# Designing a minibinder for a GGDEF domain

A tyrosine on one of the target's strands offers a binder a broad aromatic face, with nonpolar and charged neighbours close by. The target is a GGDEF domain-containing protein from Synechococcus sp. CBW1006, and the binder has 86 residues. All structures and binding outcomes here are computed, and none is measured.

Target sequence: MNDSFGHAACDQVLKKVAAVMTKAVREGDAVYRLGGEEFLVVLPQIDPAMALGIGERIRSQVKVLDLQGLAPDGGVTISAGLFVADPDQPLPFDAALAMADGALYLSKEQGRDRLTVA

Starting binder: MEDEKEKDYPMELFWKDEEGKEYKKKLPFPKKMTKKEARKISLNKIKELIEKAEKMTEEEKEEERKYNPLLFKLNNLQLIFIDIDN

Structure prediction before any mutation:
Amino acid sequence: MNDSFGHAACDQVLKKVAAVMTKAVREGDAVYRLGGEEFLVVLPQIDPAMALGIGERIRSQVKVLDLQGLAPDGGVTISAGLFVADPDQPLPFDAALAMADGALYLSKEQGRDRLTVA
Amino acid sequence: MEDEKEKDYPMELFWKDEEGKEYKKKLPFPKKMTKKEARKISLNKIKELIEKAEKMTEEEKEEERKYNPLLFKLNNLQLIFIDIDN
Repeated sequence: MNDSFGHAACDQVLKKVAAVMTKAVREGDAVYRLGGEEFLVVLPQIDPAMALGIGERIRSQVKVLDLQGLAPDGGVTISAGLFVADPDQPLPFDAALAMADGALYLSKEQGRDRLTVA
Repeated sequence: MEDEKEKDYPMELFWKDEEGKEYKKKLPFPKKMTKKEARKISLNKIKELIEKAEKMTEEEKEEERKYNPLLFKLNNLQLIFIDIDN
């Protein structure tokens, strides 16, 4: 988010976005806020369809947040990258992160406001 | 550039319990760094938590659950990396 809009407004947007994510995940899942405007959602023991459903629910519900007075256009969207674990070919955490990060990059390149599966 | 400025970038953890009550916890984090540095440190901390959980006994995991609800369910993690669009 743009610093010129003010720290307080930015923090309020981030709180609202985090609340959407927290409502969308299951008990036992975690939502981590990283370095400003990024989040990592960790979903243990979940099938790919349910993980995708959680990600799409986050995207759609963030998009409909009423942020008038908090964001320049009265709203925001998110871009997301989903890494789906293959239990037959497990990856170390760093490799899984890199795949999710690459998928996130593609979401941004393809026009934002979307989720890409790695 | 904006990413070059040093700021406080707090690392936070959000979760909910079985009844849907939502929780937040501020994680210990160094002050004043660039956005790139904060991202790297935050990801390393998450990795350390996962690696720590993989080495724990079942008794140790039960004690740690009070402070980190994820530790006992770390196999086959799906990850969603999310950035807010500007």

That tyrosine is the target's Y32. The binder meets the site with its first strand, first helix and third strand. Each variant mutates the best design so far and is compared with it.

## The helix and neighbouring strands

Is E2D, E22V and I46L together a predicted upgrade for binding? No, it's a downgrade. D2 leaves the like-charged target D3, but V22 gives up a salt bridge to target K23. In the helix, L46 keeps target Y32 and F93 while losing L40. Either loss may contribute.

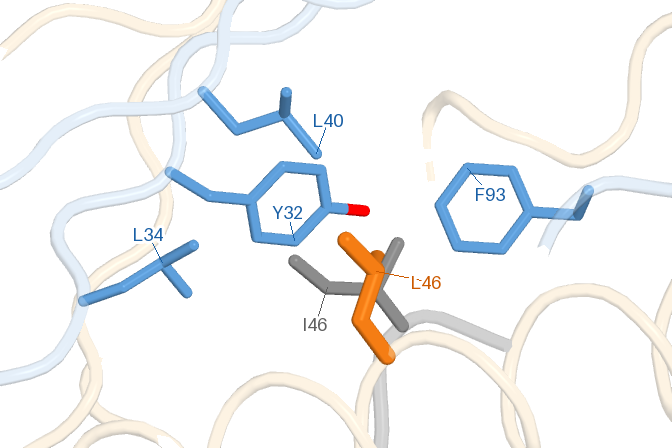
I46L near target Y32, L40 and F93, with the old side chain gray, the new one orange and target residues blue. In every panel, a dashed line is a polar contact in that particular model; the discussion ignores those that don't recur across predictions.

True or false: L27N, L43R and L77I would boost predicted affinity. False; it goes down. N27 loses target Y32, and R43 keeps target L97 but loses L34. I77 retains its predecessor's partners, so the likelier cost is trading nonpolar leucines for polar side chains.

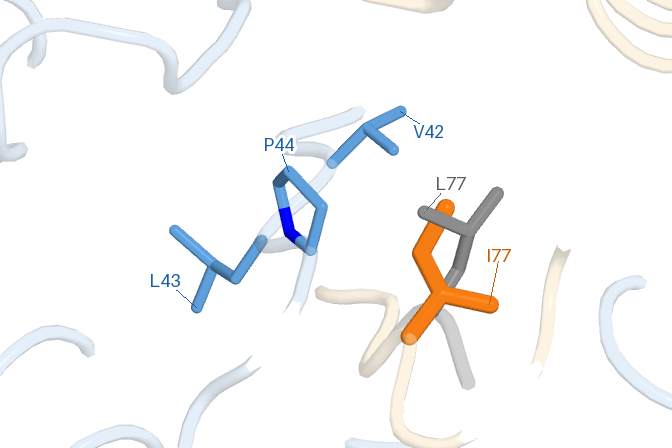
L77I beside target V42, L43 and P44.

Does the Y9F, K36E and L79D variant have improved predicted binding? No, it declines sharply. F9 still rests on target G35 and G36, and position 36 has no steady partner either way. D79, on the third strand, keeps its backbone hydrogen bond but loses packing against target V42, F93, A96 and L97. A charge probably suits this greasy pocket poorly.

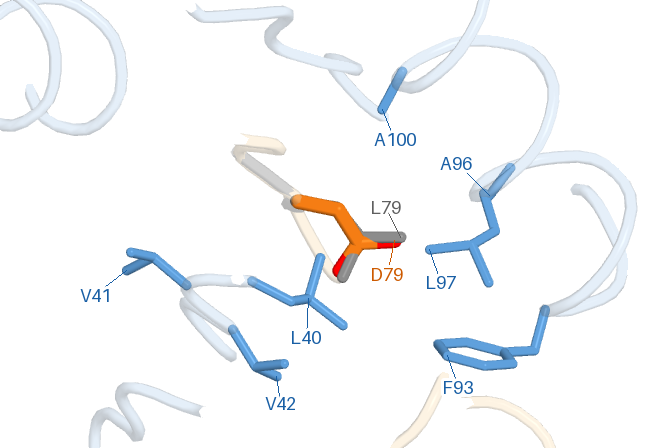
L79D among target V42, F93, A96 and L97.

Which direction does predicted binding move with L13S, L49R and F81Y? Steeply downward. S13 loses target A30, while R49 and Y81 gain hydrogen bonds to target Y32 and E38, respectively. All three add polarity against largely nonpolar surfaces, which the new bonds may not repay.

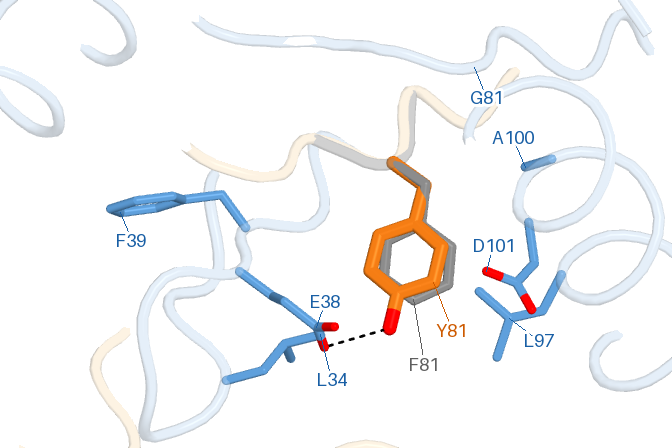
F81Y near target L34, E38, L97 and D101.

Is R39A with I46P a predicted upgrade? No, it's a large downgrade. A39 forfeits salt bridges to target E38 and D101. P46 leaves target Y32, L40 and F93 for L91, and the binder shifts. Proline cannot donate a backbone hydrogen bond, so it may disrupt the helix.

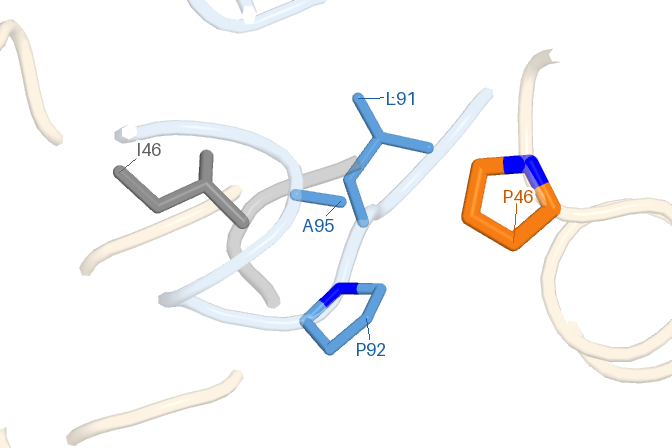
I46P near target L91, P92 and A95, with the old binder laid onto the new pose.

## The paired strands and their pockets

True or false: E12I and L79E would raise predicted affinity. False; it falls. I12 keeps its backbone bond to target R33 but cannot form the salt bridge. Of leucine's packing partners, E79 retains only target F93, again suggesting that an acid fits badly here.

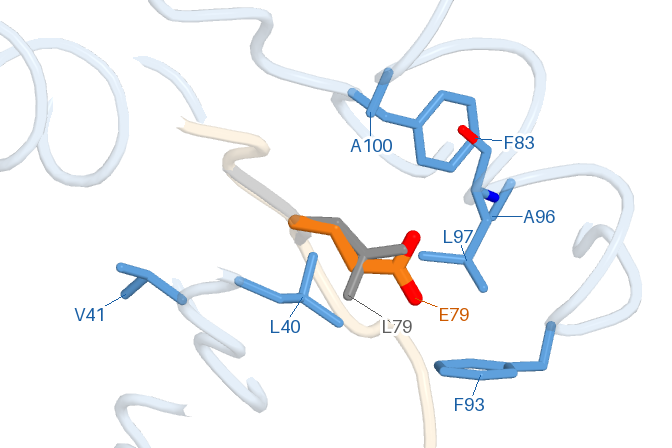
L79E near target F93, A96 and L97.

Is binding predicted to improve with F14M, R39Q and I80K? No, it drops heavily, and the model cannot place the binder reliably. Previously, F14 lay against target A18 and V31, R39 paired with target E38 and D101, and I80 touched target L43 and L82. Putting lysine among those leucines is a plausible cost, but the new contacts are unknown.

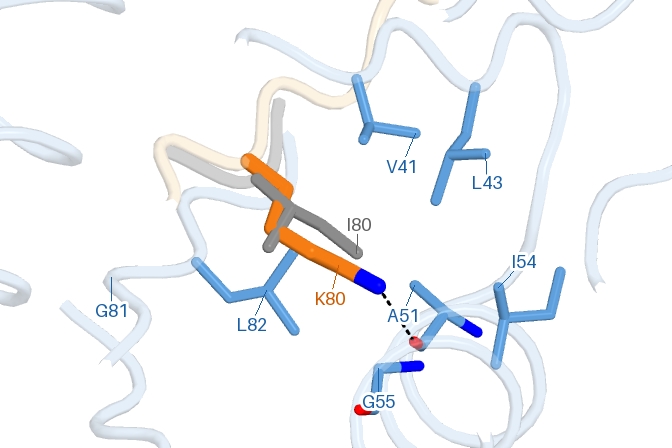
I80K near target V41, L43 and L82.

Where does predicted binding go with I50W and F81A? Nowhere; it stays about flat. W50 touches target F93, as isoleucine does. A81 keeps its backbone bond and target A100 and L104, but loses L34, L40, L97 and D101. The contacts don't explain why so much lost packing is tolerated.

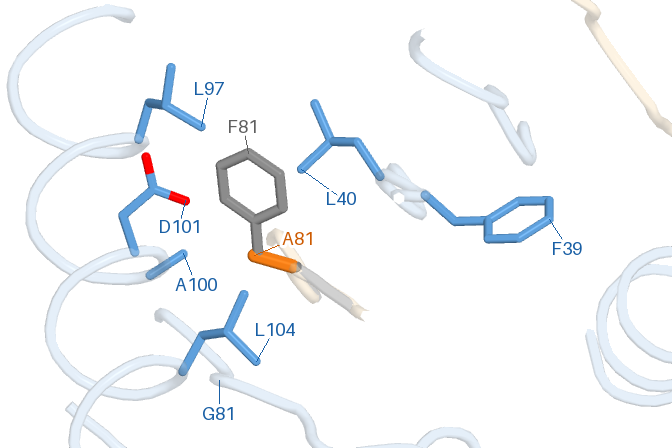
F81A near target L97, A100 and L104.

Are M11L and L13I a predicted upgrade? Yes, and both are carried forward. These first-strand positions still lie against target Y32, although I13 loses A30. The contacts show no clear cause. Isoleucine's preference for strands may help, but neither mutation is tested alone.

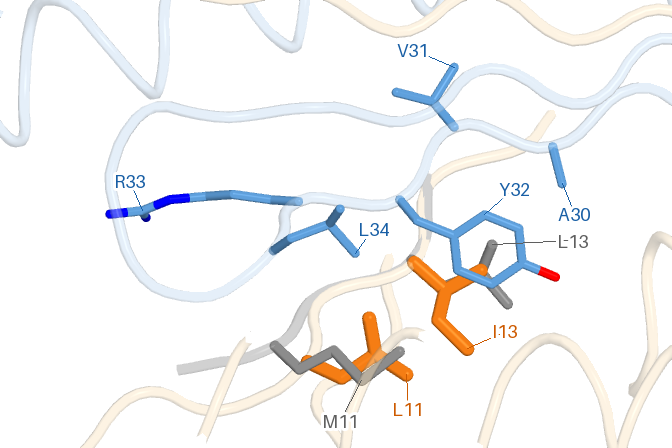
L13I and M11L beside target A30, V31 and Y32.

True or false: L79Y and F81M would boost predicted affinity. False; it stays about level. Y79 adds target L40 and F83 while losing L97, and M81 loses target L34 and D101. Binder Q78 also slips from target A51 and A85, so gains and losses may cancel.

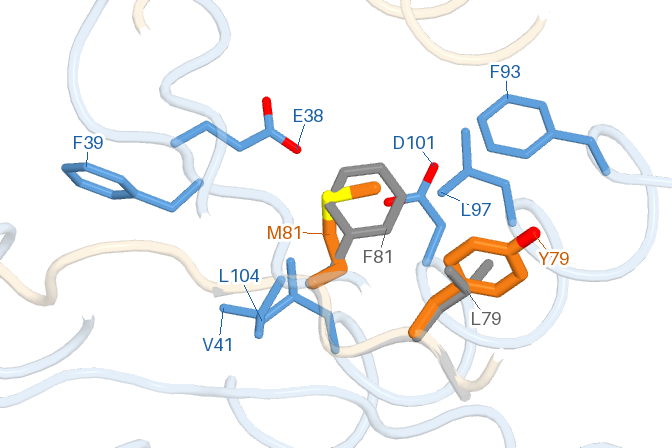
F81M and L79Y near target E38, F93, L97 and L104.

Does the I50L and L79Y variant have improved predicted binding? No, it is on a par. L50 stays on target F93, and Y79 adds target L40 and F83 to all of leucine's partners. Binder Q78 again loses target A51 and its hydrogen bond to A85, perhaps offsetting the fuller pocket.

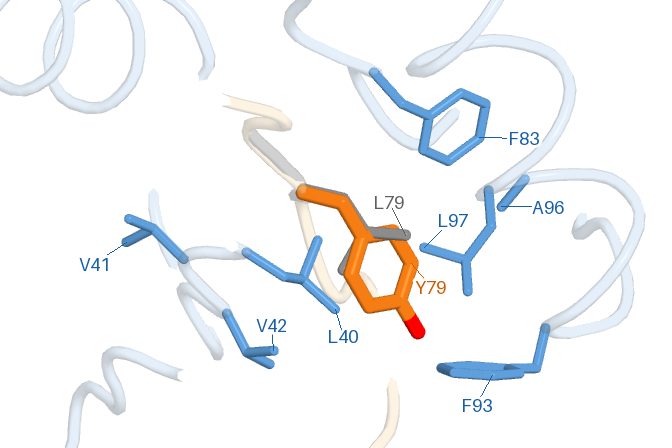
L79Y among target L40, V42, F83 and F93.

Which way does predicted binding move with K73N, Q78N and L79Y? Upward, and all three join the best design so far. N73 touches target P44 in place of Q45, and Y79 fills its pocket as before. The shorter N78 keeps the hydrogen bond to target A85's backbone and trades one to target I46 for one to L43. Binder N76 also gains a backbone bond with target Q45. Since earlier Y79 variants stay level, the asparagines probably contribute, perhaps by accommodating the ring.

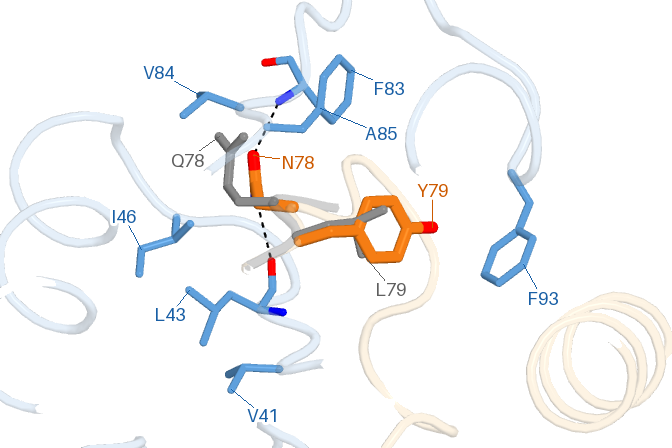
Q78N and L79Y near target L43, F83, A85 and F93.

## The loops and adjoining contacts

Is P69L with D85L a predicted upgrade? No, it's a downgrade. L85 cannot make aspartate's side-chain hydrogen bonds around target T77, S79 and D113, so a polar anchor seems to be lost. L69 has no steady partner, and neighbouring binder L70 leaves target A30, V42 and P44, perhaps because the loop needs proline's stiffness.

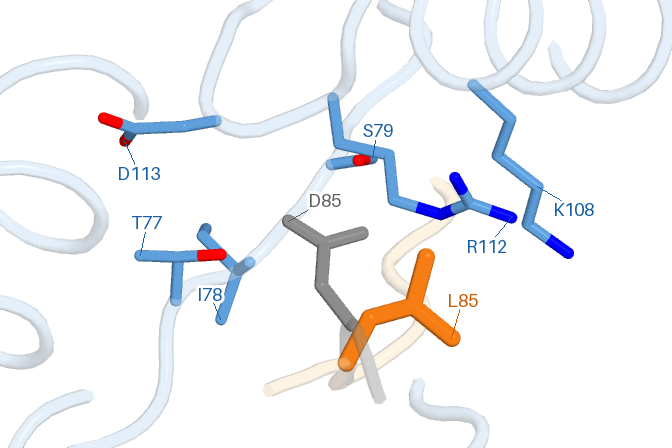
D85L near target T77, S79, R112 and D113.

True or false: Y9D, I46F and L77A would raise predicted affinity. False; it falls steeply. D9 trades packing on target G35 and G36 for a salt bridge to R33 and a hydrogen bond to G36. F46 adds target L40, but A77 only grazes target V42 and P44. Lost packing at 9 and 77 may outweigh the gains.

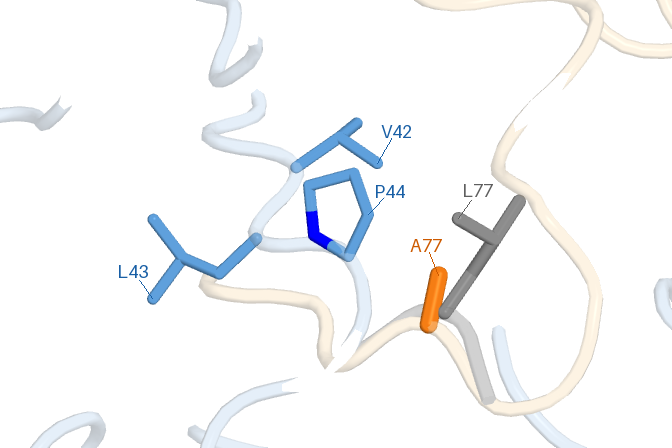
L77A beside target V42, L43 and P44.

Is binding predicted to improve with Y9F, I46P and F81W? No, it declines greatly. F9 moves to target K15, P46 loses target Y32 and F93, and W81 exchanges target L40 for a hydrogen bond to E38. The binder shifts and its E12 leaves target R33. A shift also accompanies the earlier I46P, making proline a likely cause.

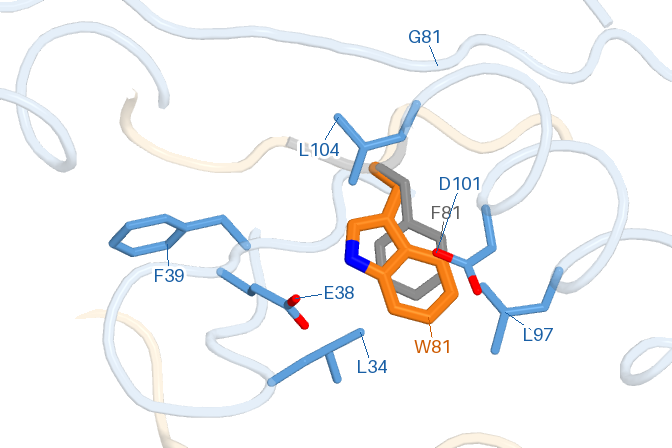
F81W near target L34, E38, L97 and L104.

Which direction does predicted binding take with Y9N, W15N and N75Y? Far downward. N9 only brushes target G35 and G36, where tyrosine's ring lay. Position 15 hardly meets the target either way, and Y75 gains packing and a backbone bond with target Q45. Losing W15 might weaken the binder's own fold, but the contacts leave the size of the drop unexplained.

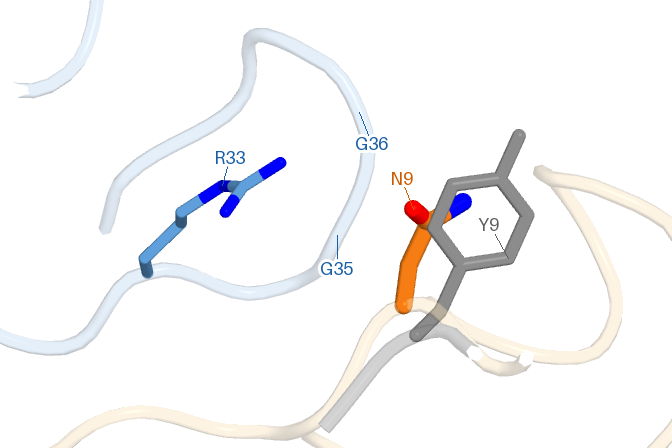
Y9N beside target R33, G35 and G36.

## The whole interface

The best design overall carries M11L, L13I, K73N, Q78N and L79Y. It is predicted to bind better than the start, with a confidently modelled interface.

Final binder: MEDEKEKDYPLEIFWKDEEGKEYKKKLPFPKKMTKKEARKISLNKIKELIEKAEKMTEEEKEEERKYNPLLFNLNNLNYIFIDIDN

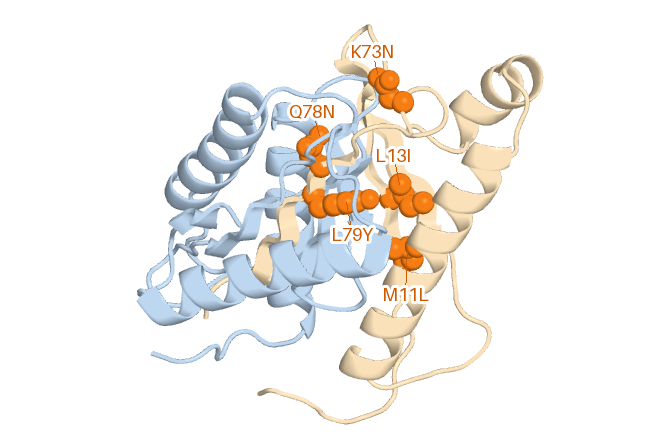
The final complex, with the target pale blue, the binder pale orange and the side chains that differ from the start as orange spheres.

The predictions favor a binder whose strand at 78–84 pairs with the target's backbone, supported by the first strand and helix. Because mutations come in groups, individual preferences are inferences.

Around target Y32 and F93, they favor nonpolar binder residues: L11, I13, L43 and I46. Position 79 suits leucine or tyrosine, the latter faring best alongside N73 and N78, and L77 and I80 supply flanking packing. The binder's E12, R39 and D85 provide polar anchors, and Y9 covers the target's glycine pair.

Binder positions 50 and 81 appear more forgiving, although variants with tyrosine or tryptophan at 81 fare much worse. The predictions argue against acids at 79, lysine at 80, proline at 46, and trading nonpolar packing for an extra polar bond.